# Tuning a helical minibinder against CutA

The surface this binder covers is a largely polar helix, the loops at either end of it, and part of the target's C-terminal tail. The target is the divalent-cation tolerance protein CutA from Planctomycetota, and the 92-residue minibinder lays two helices against it.

Target sequence: MIRLFMVSHPVENADKLARSLVSKSLAACVHILPKGTSVYSWNGNLCEEEEVLLLVKTAAEPNLLTSEILEAHPHDCPEIIGLDISTGHQDYLDWILKSTKGTP

Starting binder: GEPTPEEEERNAELRARLFEIARRLNARYVEEAREIRENAGGGERARLLAKAERRVRRIHETLLRNYREAGASPEEVAEFEAPHDEAIRAAR

Structure prediction before any mutation:
């Protein structure tokens, strides 16, 4: 299954995580979006955080990918959301498969 | 149903990879705890140590769940848990 993972990360060291995932063949591509603001409620308080969103294109096993991100991520409950890719340019999707073939 | 030989081979690879991730996690936690003790004091030290422990326990819990889903036997689960328990003790 080819998936797009959305991973929120502090601006600091987001590039290190992206490079690590690609070098381990856990991602074919990681696109780091420009810094943005997340707004959410936690313990009844309105919170705002500056962070980046990583778009991770992968066919790696989702629990393995998630486990690797969790170990490397500075937060104890980071935003990691996976979406199945049902359609796209087939040559690009094939490239994602080939790029992550060396993982379970 | 029972996994195919191919599925069991894949599950064994997943378990091996998850074990190594947990090893890195535990080792980093022990090192982080040591650094906190060396560089922080008083209430700040206690707060940082508690935060680090909550983080490593939460992540390890997820790794263990994934390890079980990869077909780990009770013996393999015990082998997975023992280094974490040791890391918690070593960091205190």

All structures and outcomes here are computed, so experiments could tell a different story.

Binder helix 1 runs from the target's P104 past L64, S67 and E68 to E71. Helix 2 meets the target's H73 and D76, then L70, S67 and N63. Mutations are always in the binder, and each mutant is compared with the reference, meaning the best design so far, which is initially the starting binder.

## Along the target helix and its adjoining loop

The first mutant combines R28Q and L63V, and its predicted affinity falls sharply. In the reference, binder R28 forms a salt bridge with target E71, while binder L63 rests against target S67. Glutamine gives up the charge and valine has less reach. The mutant cannot be placed reliably on the target, and the loss cannot be assigned to either mutation.

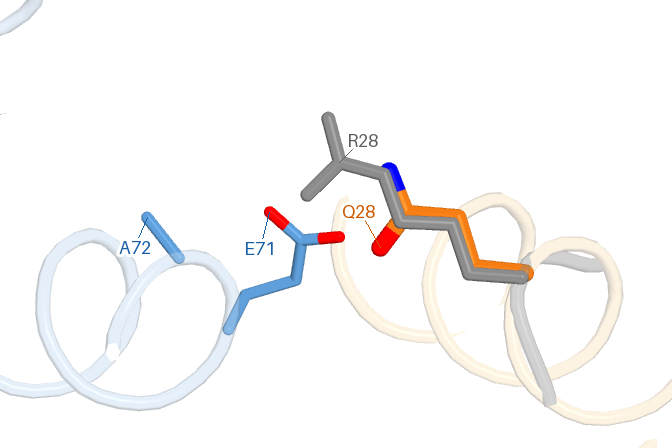
R28Q near target E71 and A72, overlaid on the reference pose, with the old side chain gray, the new one orange and target residues blue. In every panel, a dashed line is a polar contact in that particular model; the discussion ignores those that don't recur across predictions.

R55S also scores far below the reference. Binder R55 donates a hydrogen bond to the backbone of target H73, just past the end of the target helix. Serine is probably too short to reach that loop, although without a dependable bound structure this remains an inference.

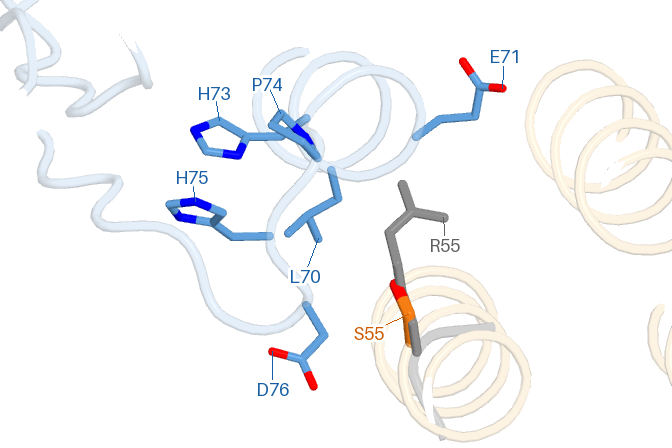
R55S overlaid on the reference pose, beside target L70, E71 and H73 to D76.

With I21V and N66F together, the design is expected to be a much weaker binder. Binder I21 lies against target S67, E68 and E71. Binder N66 touches target N63 and hydrogen-bonds to its backbone and to target S67. The pair trims one contact and replaces a polar one with a ring, leaving the binding mode unresolved.

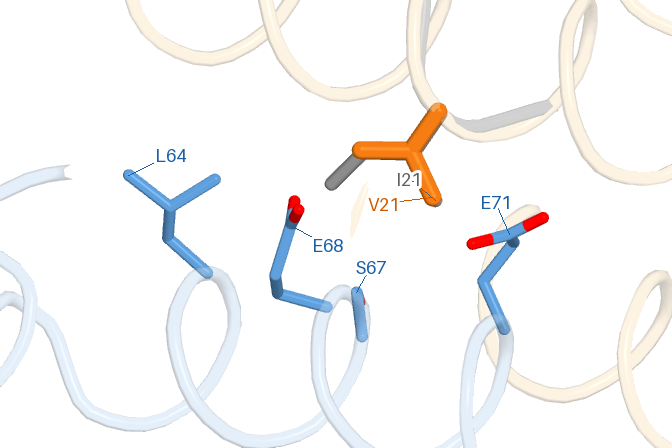
I21V superimposed on the reference pose, with target L64, S67, E68 and E71.

N66F alone scores far below the reference too, so it is enough to sink this design. Phenylalanine's side chain cannot make the hydrogen bonds to target N63 and S67, which may be helping to hold helix 2 in place. No convincing complex emerges.

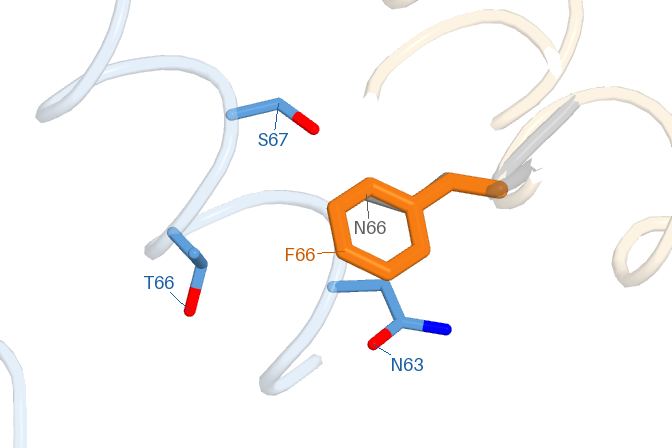
N66F overlaid on the reference pose near target N63, T66 and S67.

For I21V alone, predicted affinity again falls steeply. Valine is only one carbon smaller than isoleucine, yet the placement against target S67, E68 and E71 becomes uncertain. Such a large response to a small change suggests that the starting interface has little margin.

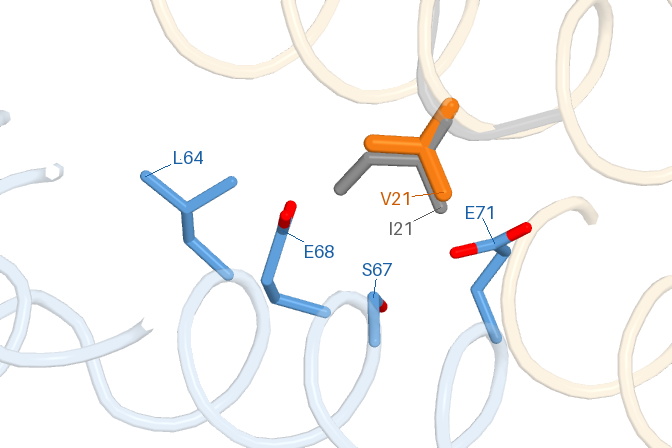
I21V set into the reference pose among target L64, S67, E68 and E71.

N66L is expected to be a far weaker binder. Leucine is close to asparagine in size and shape but has no polar group for target N63 or S67, and the prediction settles on no clear arrangement. In this background, the bulk of a ring is therefore unlikely to be the whole problem.

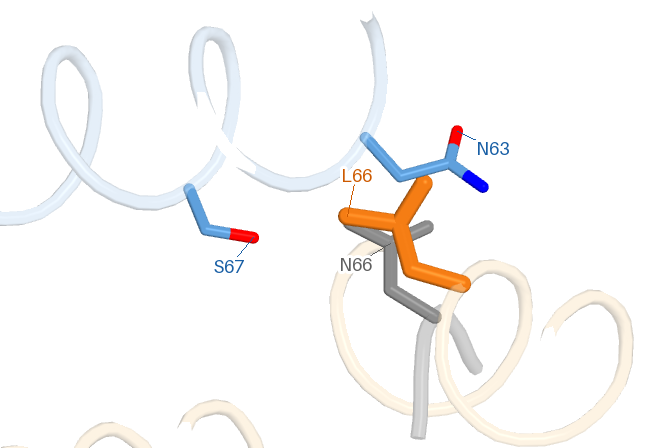
N66L beside target N63 and S67.

N66Y scores well below the reference, by a similarly wide margin. Tyrosine can hydrogen-bond, but its hydroxyl sits much farther from the backbone than asparagine's amide. It presumably cannot recreate the short links to target N63 and S67, and its docking is unreliable.

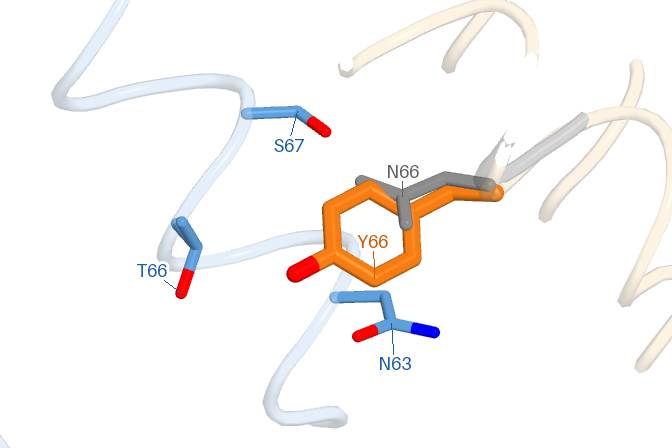
N66Y overlaid on the reference pose, with target N63, T66 and S67.

Predicted affinity falls a long way with L63D. The leucine that leans on target S67 becomes a short, charged side chain, and no trustworthy complex results. Aspartate is costly to shield from water, and the nearby acidic residues of the target may make it less welcome still.

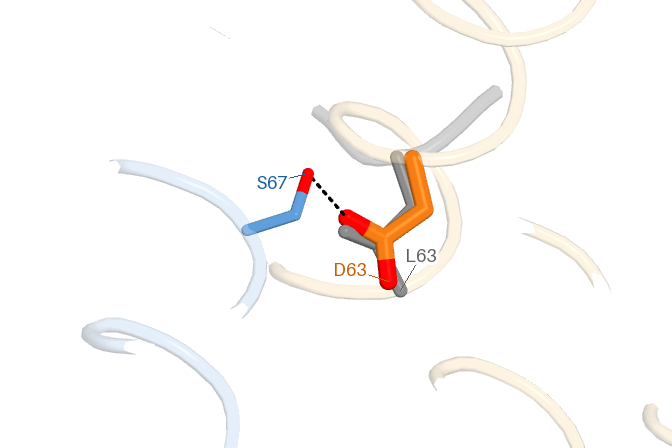
L63D next to target S67.

R24V scores far below the reference. Binder R24 sits close to a like charge, target K24, but it also makes salt bridges with target E68 and E71. Valine removes the repulsion and the attractions together, and the binder has no clear placement. The salt bridges appear to be worth more than the repulsion costs.

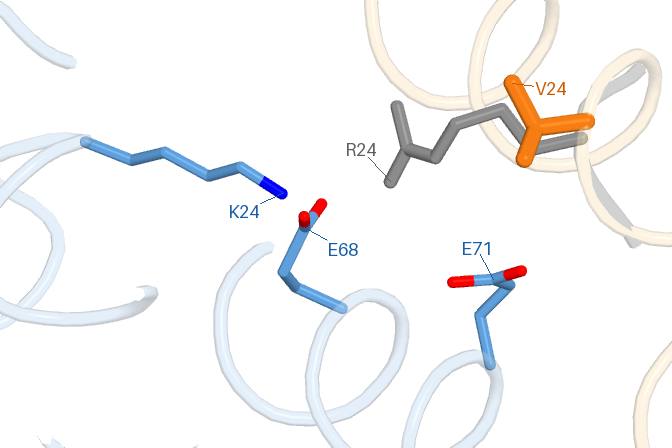
R24V overlaid on the reference pose, facing target K24, E68 and E71.

## Helix 1 and the target's tail

The double mutant L14F and I21F is expected to be a much weaker binder. Binder L14 nestles among target E61, L64 and P104, while I21 sits directly against the target helix. Rings at these positions could hold the surfaces apart, but there is no reliable structure to show whether one or both interfere.

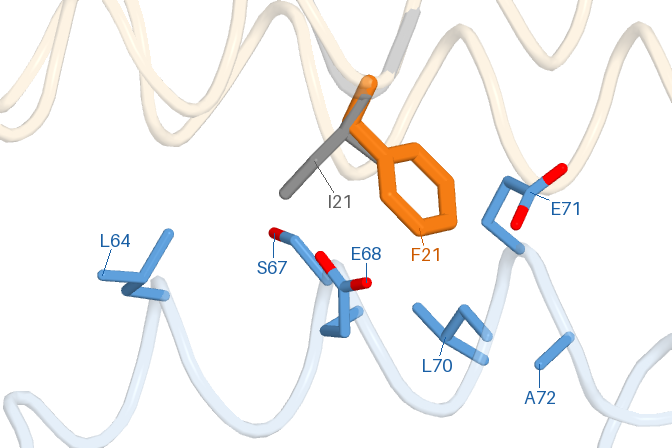
I21F superimposed on the reference pose, with target L64, S67, E68 and L70 to A72.

With L14I, predicted affinity rises. Isoleucine keeps the contacts with target E61 and P104 and gives up the one with L64, while binder R17 gains a hydrogen bond to the backbone of target G102. Moving the branch closer to the backbone may let the tail settle more comfortably against helix 1. L14I is carried forward in the new reference.

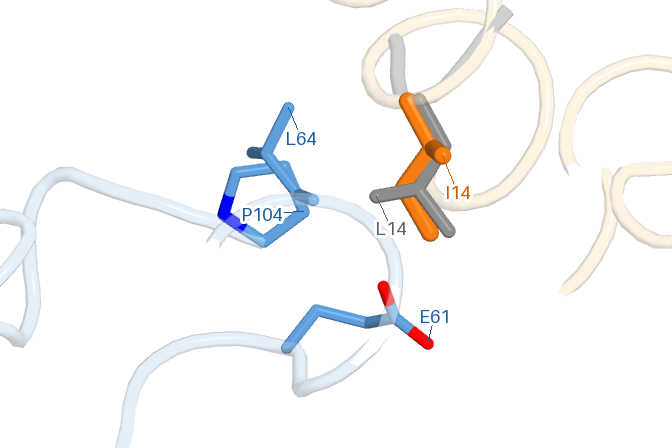
L14I among target E61, L64 and P104.

## Across the central helix

N66F, now on the L14I background, scores far below the reference. Here binder N66 touches target N63 and hydrogen-bonds to target S67. Exchanging it for a ring again leaves the complex poorly defined, so the adjustment at the tail does not make this mutation tolerable.

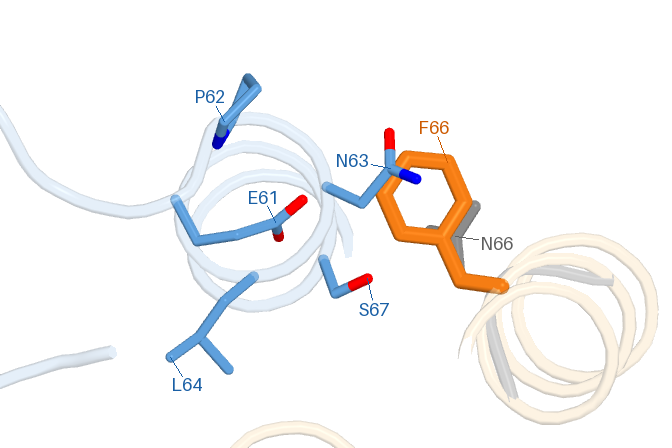
N66F overlaid on the reference pose, with target E61 to L64 and S67.

Combining R28I and I59L makes predicted affinity fall heavily. In this reference, binder R28 holds target E71 by both a salt bridge and a hydrogen bond to its backbone, neither of which isoleucine can supply. I59L reshapes the side chain lying against target L70. The lost polar contacts are a plausible cause, but the mutations are not separated and the bound geometry is uncertain.

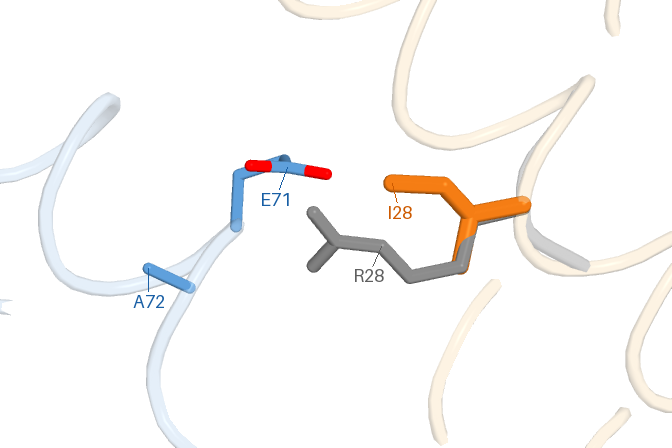
R28I set into the reference pose near target E71 and A72.

E13Y with I21Y is expected to be a far weaker binder. Binder E13 rests against target P104, and a tyrosine could in principle stack on that proline, but no credible complex forms. Both mutants with a ring at binder position 21 fare badly, which hints at limited room over target S67, E68 and E71, though each carries a second mutation.

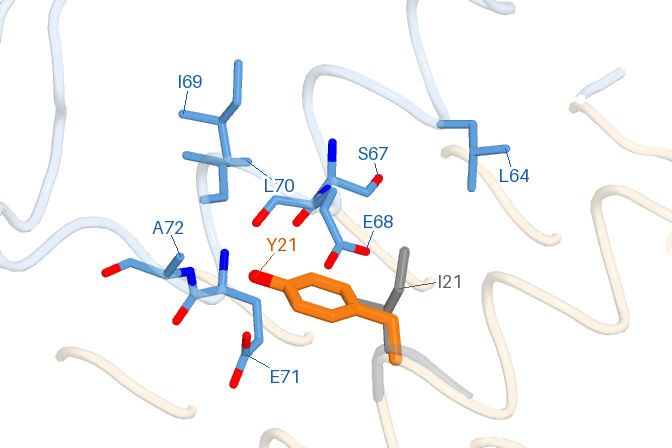
I21Y overlaid on the reference pose, with target L64 and S67 to A72.

The pair I21V and I59K scores above the reference. V21 keeps isoleucine's contacts with target S67, E68 and E71. Where binder I59 only touched target L70, K59 lies against L70 and D76 and hydrogen-bonds to the backbone of L70, H73 and H75. That chemistry suits the end of a helix, where exposed carbonyl oxygens can accept hydrogen bonds from a lysine's positive tip.

The neighbors adjust too. Binder R55 gives up its hydrogen bonds to the backbone of target E71 and H73 and moves against D76. Binder R58 gains a salt bridge with target D76, and binder R24 comes to rest against target E71. Lysine looks the likelier source of the gain, since I21V hurt the starting design, but neither mutation is tested alone on this background. Both enter the reference.

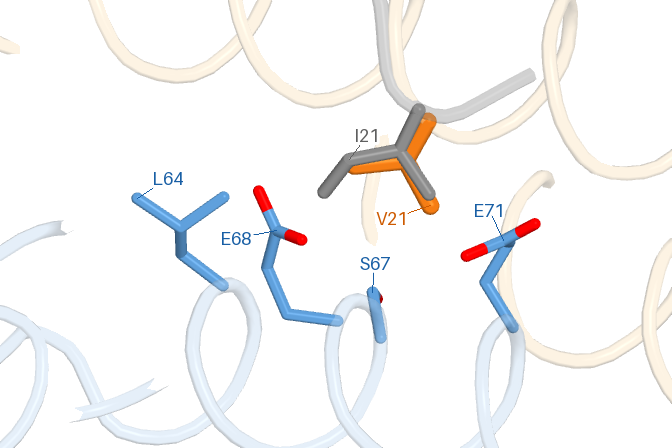
I21V against target L64, S67, E68 and E71.

When K59M is paired with L63F, predicted affinity falls sharply. Methionine has much of lysine's reach but cannot donate hydrogen bonds to the backbone of target L70, H73 and H75. Phenylalanine meanwhile adds bulk over target S67. The binding mode becomes unclear, which fits an anchoring role for K59, though the ring could also be responsible.

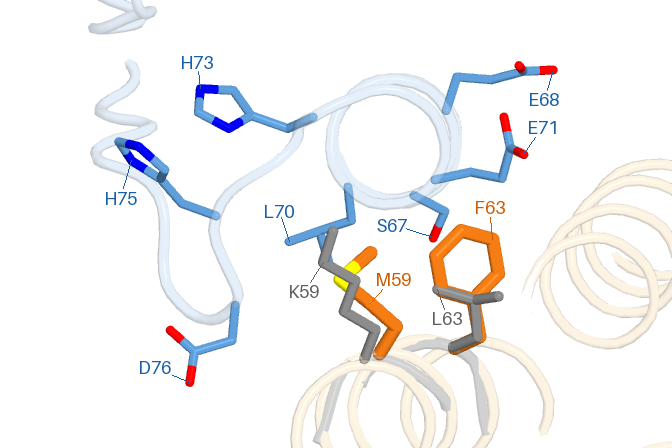
K59M and L63F overlaid on the reference pose, with target S67, E68, L70, E71, H73, H75 and D76.

## The edges of the interface

R10Q with L18A scores far below the reference. Binder R10 had rested on target P104 and binder L18 on target L64, whereas Q10 only grazes target E61 and L64, and A18 only grazes S67. Binder E13 and I14 leave P104 for L64, and binder R17 trades its hydrogen bond to target G102 for a salt bridge with E68. Helix 1 seems to slip off the tail, and the new contacts do not compensate. Either shortened side chain could contribute.

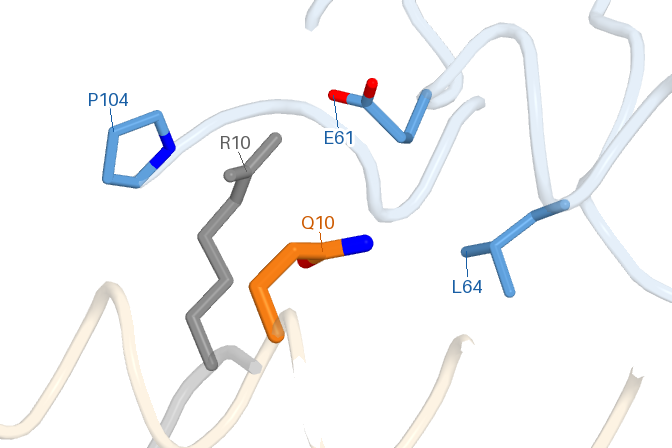
R10Q with target E61, L64 and P104.

R28N scores about level with the reference. The salt bridge to target E71 becomes a hydrogen bond to the same residue, so in this background a neutral polar partner seems sufficient. That also cautions against blaming the R28Q and L63V result on lost charge alone. The reference keeps R28.

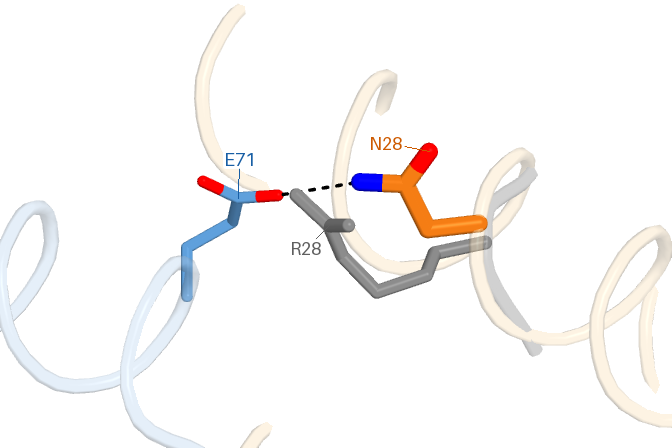
R28N beside target E71.

N66F, made on the reference carrying L14I, I21V and I59K, is expected to be a stronger binder. The ring gives up asparagine's hydrogen bonds to target N63 and S67 and instead spreads over N63, T66 and S67. Binder L18 loses contact with target L64, and binder R24 loses its salt bridge with target E71, yet the mutation is a net gain and is kept.

The same mutation fails on both earlier backgrounds, and what differs now is V21 and K59. One reading is that, with K59 securing helix 2 at the target loop, the hydrogen bonds at position 66 become dispensable and broader surface contact pays off. The contacts alone do not prove it.

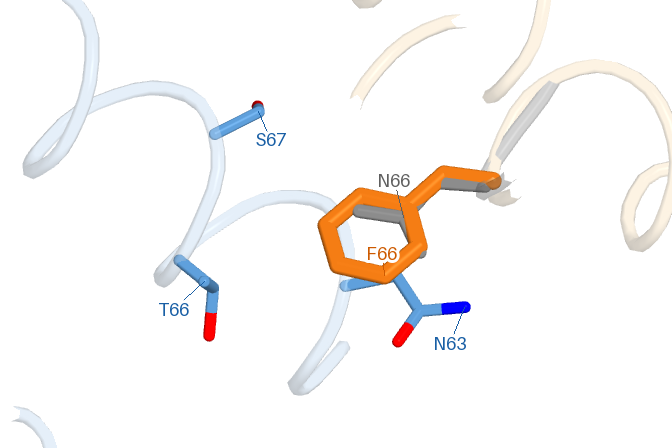
N66F against target N63, T66 and S67.

## The whole interface

The best design carries L14I, I21V, I59K and N66F. It scores far above the starting binder, and its interface is predicted with confidence.

Final binder: GEPTPEEEERNAEIRARLFEVARRLNARYVEEAREIRENAGGGERARLLAKAERRVRRKHETLLRFYREAGASPEEVAEFEAPHDEAIRAAR

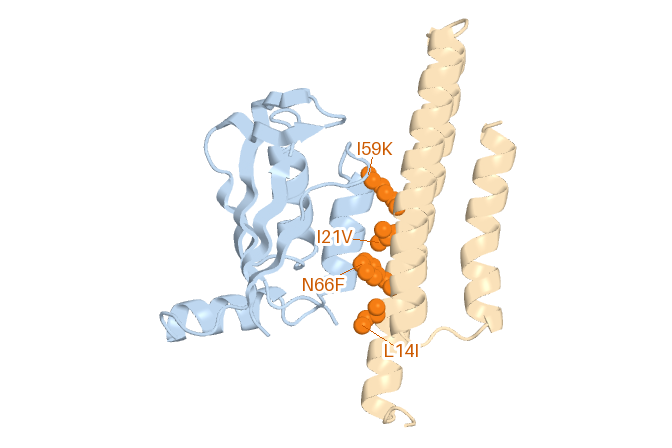
The final complex, with the target pale blue, the binder pale orange and the side chains that differ from the start as orange spheres.

The predictions favor a binder that holds both ends of this surface. At the tail, isoleucine at binder position 14 suits target E61 and P104, with binder R10 and E13 also against the proline. At the other end, lysine at binder position 59 meets the target's backbone at L70, H73 and H75, while binder R55 and R58 attend to target D76.

Between them, they favor a compact aliphatic residue at binder position 21, leucine at 63, arginine at 24 for target E68, and a polar partner for target E71 at 28, where arginine and asparagine do about equally well. Phenylalanine at binder position 66 is favored only once V21 and K59 are present. Before that, asparagine beats every replacement tried.

The changes to avoid are aspartate at binder position 63, valine at 24 and, at least in the starting design, serine at 55. Rings at 21, methionine at 59 and shortening 10 and 18 also look unfavorable, though that evidence comes from double mutants. Above all, the predicted value of a side chain depends on its background, so a mutation rejected early can deserve another test once the rest of the interface changes.